# Mutating a minibinder against a Halogranum protein

The target is the halobacterial output domain-containing protein from Halogranum.

Target sequence: MNDEQANGRQSESLAPADRADAATATTVVLSYAPATERVATALSAESYRTYLCRTRRGPVAVGDEFEEFVSCGCGTTRDITLRVEDTVDGAVVTNETRFVFEPRDERGG

Starting binder: GPSLLEIVESFYEASEAEKVEIFRELMRQLSEQNKKRVIDFLAENMGPLGGKGFSEEDIVRLIKKHPEDFREMLQENREEFEALIEEIENQ

Backbone model:
Amino acid sequence: MNDEQANGRQSESLAPADRADAATATTVVLSYAPATERVATALSAESYRTYLCRTRRGPVAVGDEFEEFVSCGCGTTRDITLRVEDTVDGAVVTNETRFVFEPRDERGG
Amino acid sequence: GPSLLEIVESFYEASEAEKVEIFRELMRQLSEQNKKRVIDFLAENMGPLGGKGFSEEDIVRLIKKHPEDFREMLQENREEFEALIEEIENQ
Repeated sequence: MNDEQANGRQSESLAPADRADAATATTVVLSYAPATERVATALSAESYRTYLCRTRRGPVAVGDEFEEFVSCGCGTTRDITLRVEDTVDGAVVTNETRFVFEPRDERGG
Repeated sequence: GPSLLEIVESFYEASEAEKVEIFRELMRQLSEQNKKRVIDFLAENMGPLGGKGFSEEDIVRLIKKHPEDFREMLQENREEFEALIEEIENQ
């Protein structure tokens, strides 16, 4: 009774081990808002990359948004929003993942 | 009351709300100069800050926003942090 229908699709359609091997993103493209030079400079720091790798480790998807903030110097901070625009070679953030930042005009939406 | 090092040791097991209260108690026991030293140590190791000149409230903000990142940062820097606290305690 449930002999062939249970086997045919499972033997062909799913490779569960391949799903568990979701590939590391070599690059994640993030857009930022507000788009100022000060924000761009803060995001370029290696310490910020390390922070994102730590706090966003794991799978990400295009369209994901993160409320974050950056240092603007002299003990001040500025709130920003980051959004995933693209991932390269995979979609899993690891300690090796690099981030590319693009300005996003909040009024452009 | 507890020593500074005992206060710091309670940090690692505390809940988010307890961590904030423990951090504020630590700050209350420190001189303004030593308060700045501790805040600067923490802020230099927390990526969004990444520097000096921040306030106690900036640290509290990060504890609340990313409590697991704060815990991991403290554990990665535990020996250096405890050495700073011991130095302060022995002044």

All structures and binding outcomes here are computed predictions, not measurements.

## R61W

Problem: How does R61W affect the binder's recognition of the target?

Solution: Predicted recognition suffers. In helix 4, R61 lies against target F69, hydrogen-bonds to T77 and forms a salt bridge with D79. The variant cannot be placed reliably on the target, perhaps because tryptophan is bulky and uncharged. The starting design remains the incumbent.

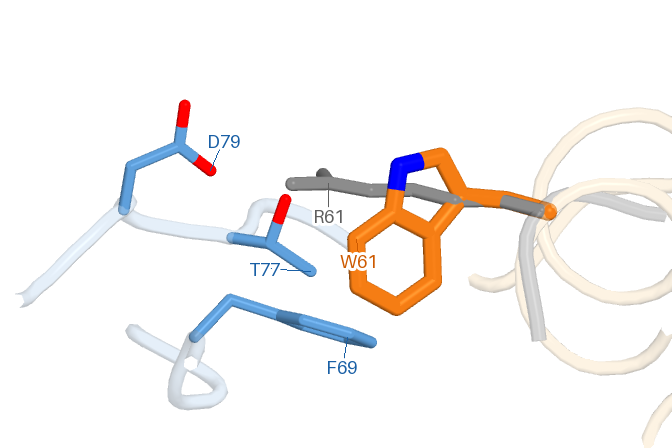
R61W laid onto the earlier pose, with the old side chain gray, the new one orange and target F69, T77 and D79 blue. Here and below, any dashes link polar atoms that lie close in one sampled model; the text goes by what most predictions agree on, which may be fewer bonds.

## L62M

Problem: Rate L62M as a modification to binding.

Solution: Neutral, by prediction. In helix 4, methionine keeps leucine's contact with target F69 and reaches Y51, while binder K65 loses its hydrogen bond to the backbone of target E67. These changes may cancel, and the incumbent stays.

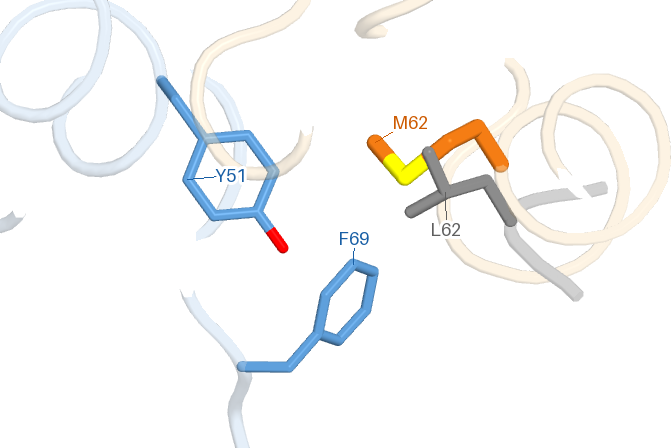
L62M beside target Y51 and F69.

## L62F

Problem: Could L62F cost the binder some of its grip?

Solution: Yes, the modelled grip loosens. Leucine rests against target F69, whereas phenylalanine leaves the binding arrangement uncertain. Since flexible methionine is tolerated, a rigid ring may fit poorly here. L62 stays.

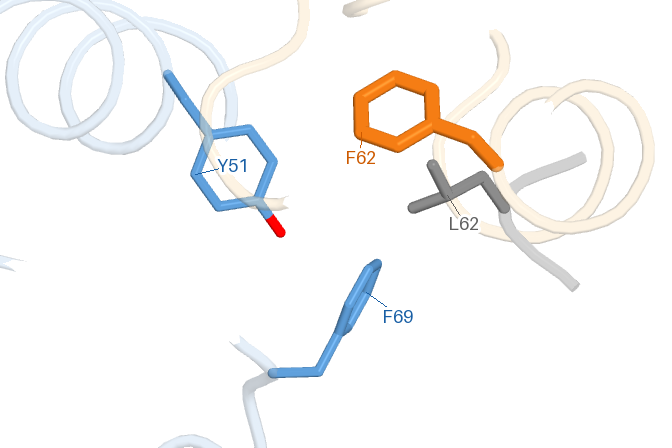
L62F with target Y51 and F69.

## R61Y + E72D

Problem: Suppose R61Y + E72D were present. Would this be a poorer binder?

Solution: Yes, it is predicted to be poorer, and the pair is dropped. The incumbent's R61 engages target F69, T77 and D79, while its E72, in helix 5, meets target R54. No dependable complex emerges for the variant. Losing the salt bridge to D79 is a plausible cause, but neither mutation is tested alone.

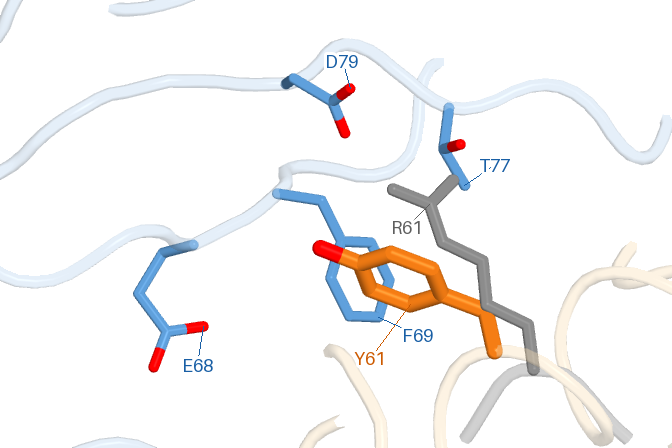
R61Y near target E68, F69, T77 and D79.

## E72Q

Problem: What is the net effect on binding when the incumbent acquires E72Q?

Solution: No net effect is predicted. Glutamate leans on target R54 and glutamine only grazes it, which suggests that this contact contributes little. The incumbent stands.

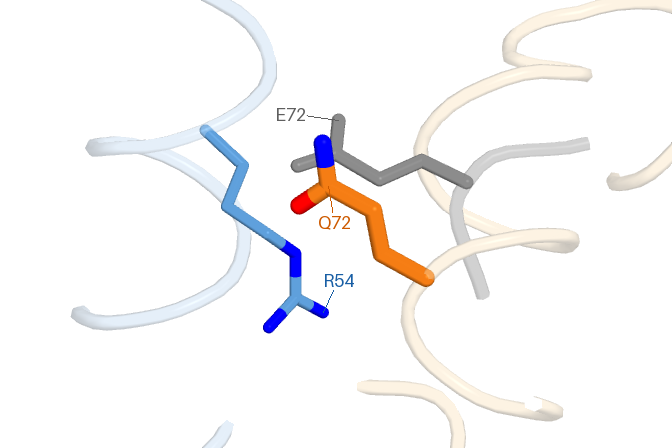
E72Q beside target R54.

## P48F

Problem: What does P48F do to recognition of the target?

Solution: Computed recognition improves. This loop proline touches target Y48, Y51 and F69 and shares a backbone hydrogen bond with S71. Phenylalanine loses that bond but keeps the aromatic neighbours and adds V70. Elsewhere, binder L62 reaches target Y51, binder F54 leaves target G75, and binder D69 loses its salt bridge to target R54.

Better filling of a hydrophobic patch probably outweighs the losses. The variant becomes the incumbent.

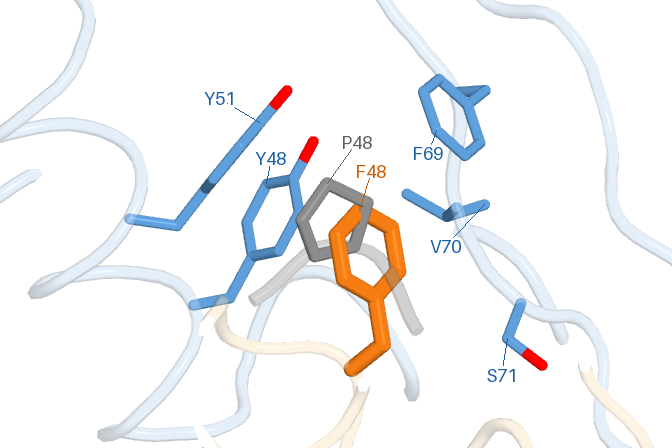
P48F among target Y48, Y51, F69, V70 and S71.

## E72Q + M73F

Problem: How does E72Q + M73F rate as a change to binding?

Solution: Harmful, by prediction, so the pair is dropped. In helix 5, position 72 loses its faint contact with target R57, while position 73 only brushes target R54 with either side chain. These contacts do not explain the decline.

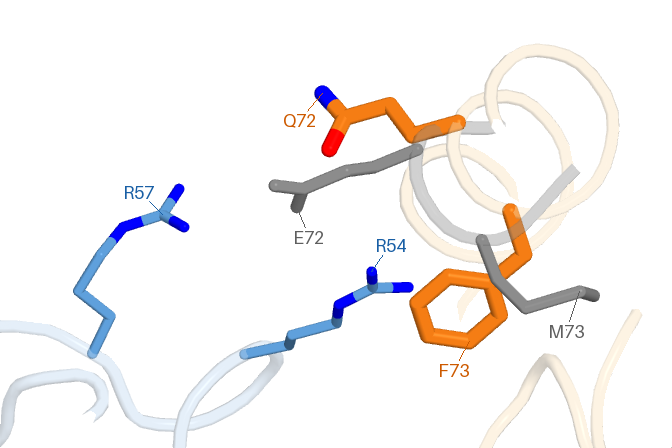
E72Q + M73F near target R54 and R57.

## E72Q with F48 in place

Problem: Could E72Q alone cost the present incumbent some grip?

Solution: No, the predicted grip stays as before. Glutamate and glutamine both skim target R57. This points to M73F, alone or in combination, as the previous variant's liability. E72 is retained.

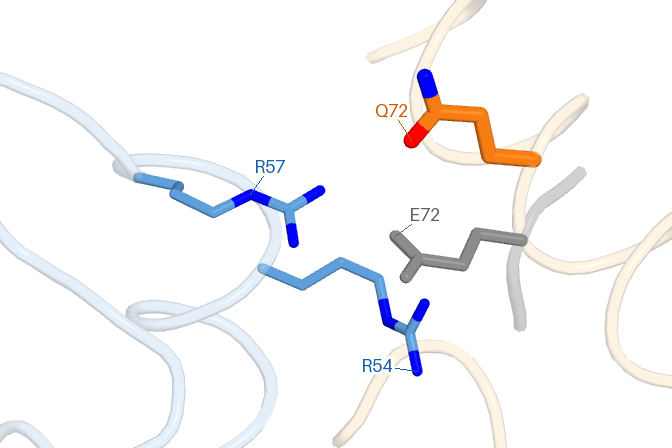
E72Q with target R54 and R57.

## F54L

Problem: Suppose the binder carried F54L. Would it bind more poorly?

Solution: No, it is predicted to bind far better, and F54L joins the incumbent. In the binder's loop, phenylalanine sits against target F69 and S71, whereas leucine hardly reaches S71. Reduced contact does not explain so large a gain, though a smaller side chain may let the loop settle more comfortably.

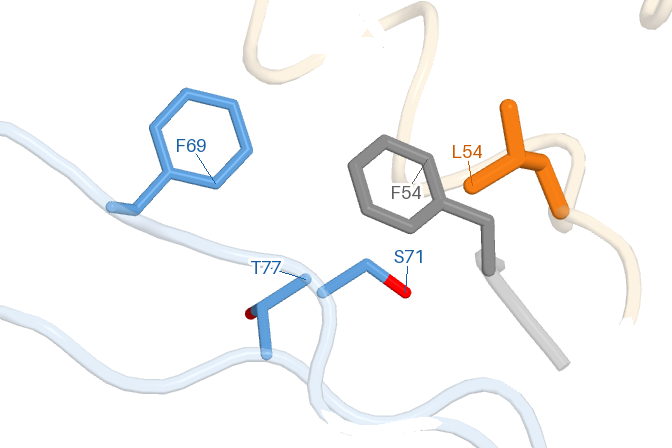
F54L near target F69, S71 and T77.

## F48L

Problem: What net change in binding follows from F48L?

Solution: A net loss is predicted. Phenylalanine now contacts target Y48, Y51, F69, V70 and S71. Leucine keeps the aromatic partners but loses V70 and S71, so it seems too small to span the patch. F48 stays.

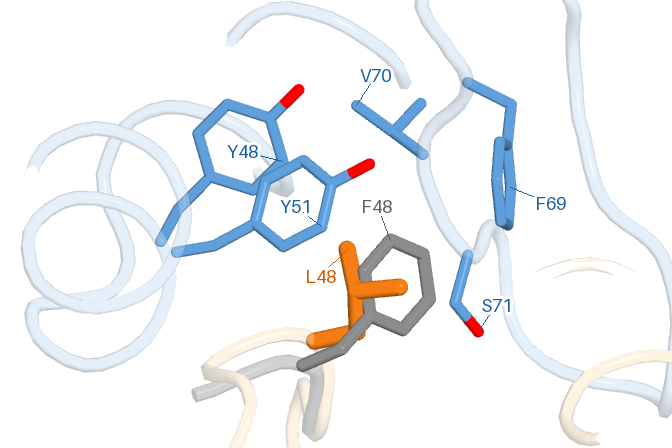
F48L among target Y48, Y51, F69, V70 and S71.

## Q29R + D69A

Problem: How well does the binder recognise the target with Q29R + D69A?

Solution: Predicted recognition improves, and both mutations are carried forward. Position 29, in helix 2, makes no lasting target contact before or after. In helix 5, alanine lies against target R54 and T55, as aspartate does. Shedding a charge that no longer forms a salt bridge could help, as could a more positive binder facing an acidic target, but neither mutation can be credited separately.

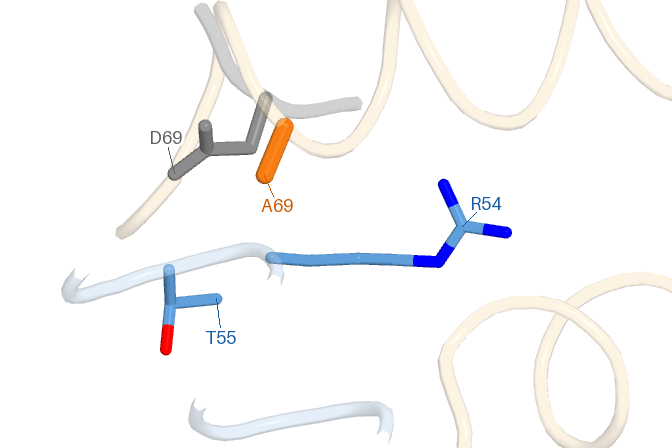
D69A beside target R54 and T55.

## R61V + E72Q

Problem: Rate R61V + E72Q for its effect on binding.

Solution: It is expected to be harmful. Valine still touches target F69 but loses arginine's salt bridge to D79. Glutamine gives up the salt bridge that E72 now makes with target R57. Earlier neutral results for E72Q cast suspicion on R61V, but they predate that bridge, so either loss may matter. Neither mutation is kept.

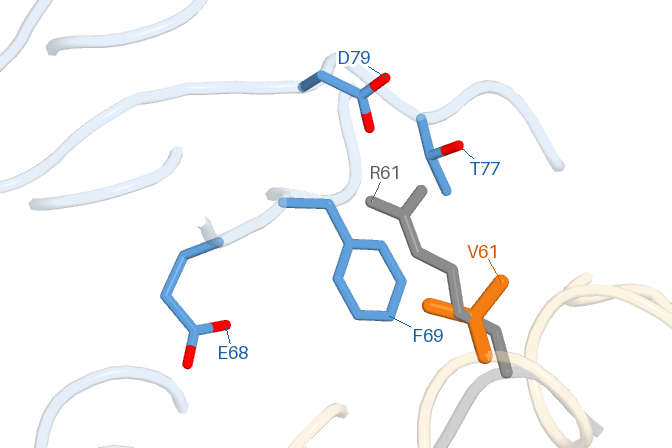
R61V near target E68, F69, T77 and D79.

## K52E

Problem: Could K52E weaken the binder's grip?

Solution: Yes, the computed grip loosens, so K52 stays. This loop lysine only grazes target C74, while glutamate makes fuller contact with it. That does not explain the loss, although added negative charge may be unwelcome near an acidic target.

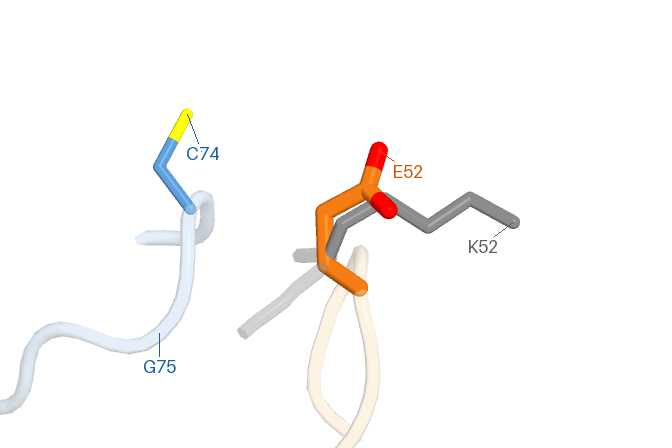
K52E beside target C74 and G75.

## F48A

Problem: Suppose F48A were introduced. Would the result be a poorer binder?

Solution: Yes, a far poorer one is predicted. Phenylalanine covers target Y48, Y51, F69 and V70, whereas alanine merely brushes the tyrosines. Binder G47 also loses its backbone hydrogen bond to target S47. Binder L49 picks up target F69 and V70, but apparently cannot replace the ring. The incumbent stands.

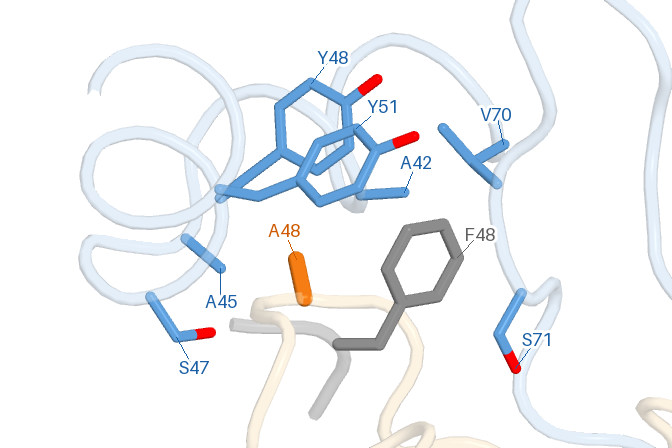
F48A with target residues including S47, Y48, Y51 and V70.

## N45A + F48Y

Problem: What is the net effect of adding N45A + F48Y to the incumbent?

Solution: A large net loss in predicted binding, so both are dropped. Position 45, in helix 3, keeps its backbone hydrogen bond to target R54. Tyrosine retains phenylalanine's partners and adds a hydrogen bond to the backbone of target F69. The contacts leave the loss unexplained: burying a hydroxyl may be costly, or the asparagine side chain may support the binder's local shape.

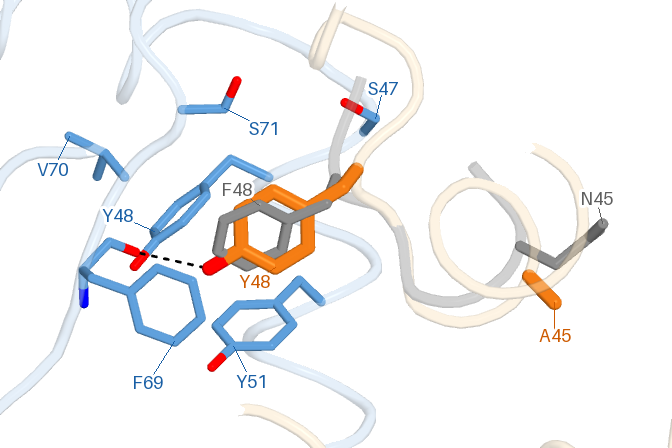
N45A + F48Y with target S47, Y48, Y51, F69, V70 and S71.

## L49F

Problem: What effect does L49F have on recognition?

Solution: Predicted recognition looks essentially the same. The loop leucine rests on target S47, and phenylalanine touches it only lightly, suggesting that the larger ring finds nothing useful to fill. L49 stays.

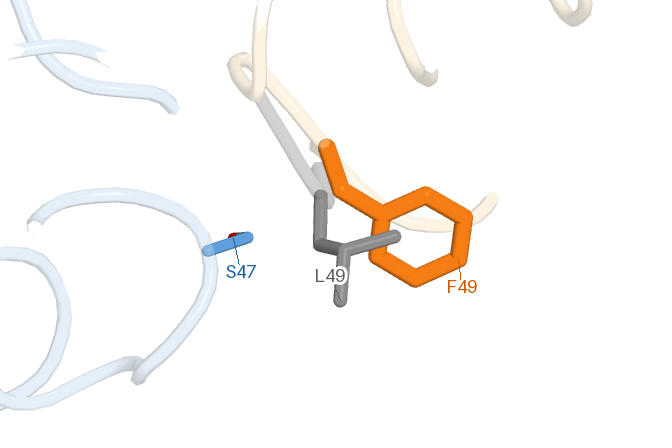
L49F beside target S47.

## What this target wants from a binder

The best design carries Q29R + P48F + F54L + D69A and is predicted to bind far better than the starting design, with a confidently modelled interface.

Final binder: GPSLLEIVESFYEASEAEKVEIFRELMRRLSEQNKKRVIDFLAENMGFLGGKGLSEEDIVRLIKKHPEAFREMLQENREEFEALIEEIENQ

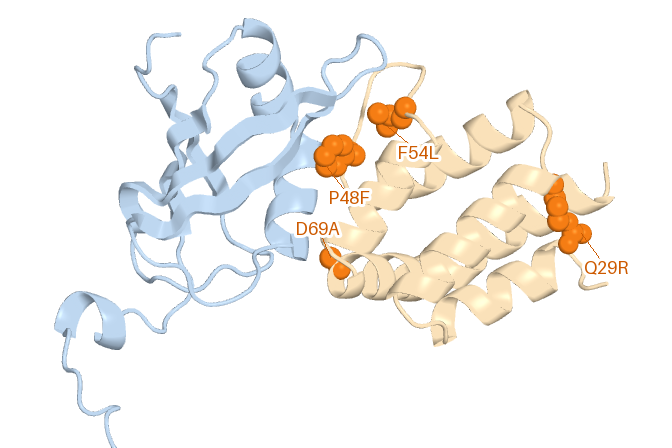
The final complex, with the target pale blue, the binder pale orange and side chains that differ from the start as orange spheres.

The predictions favour phenylalanine at binder position 48, against target Y48, Y51, F69 and V70. Leucine there is worse and alanine far worse, while tyrosine does very poorly in the company of N45A. Aromatic bulk does not help everywhere: leucine is strongly preferred to phenylalanine at position 54, and position 62 accepts leucine or methionine but disfavours phenylalanine.

Around this hydrophobic centre, the predictions favour keeping binder R61, which can both lie on target F69 and pair with D79. Every variant that replaces it fares worse. The final model also has hydrogen bonds from binder K65 to target E67 and from binder H66 to target Y51 and E68, and a salt bridge from binder E76 to target R54, though these positions are untested. Binder E72 pairs with target R57, but tolerates glutamine in earlier incumbents.

Finally, the predictions favour keeping R29 and A69 together in the binder, and avoiding K52E and the E72Q + M73F pair.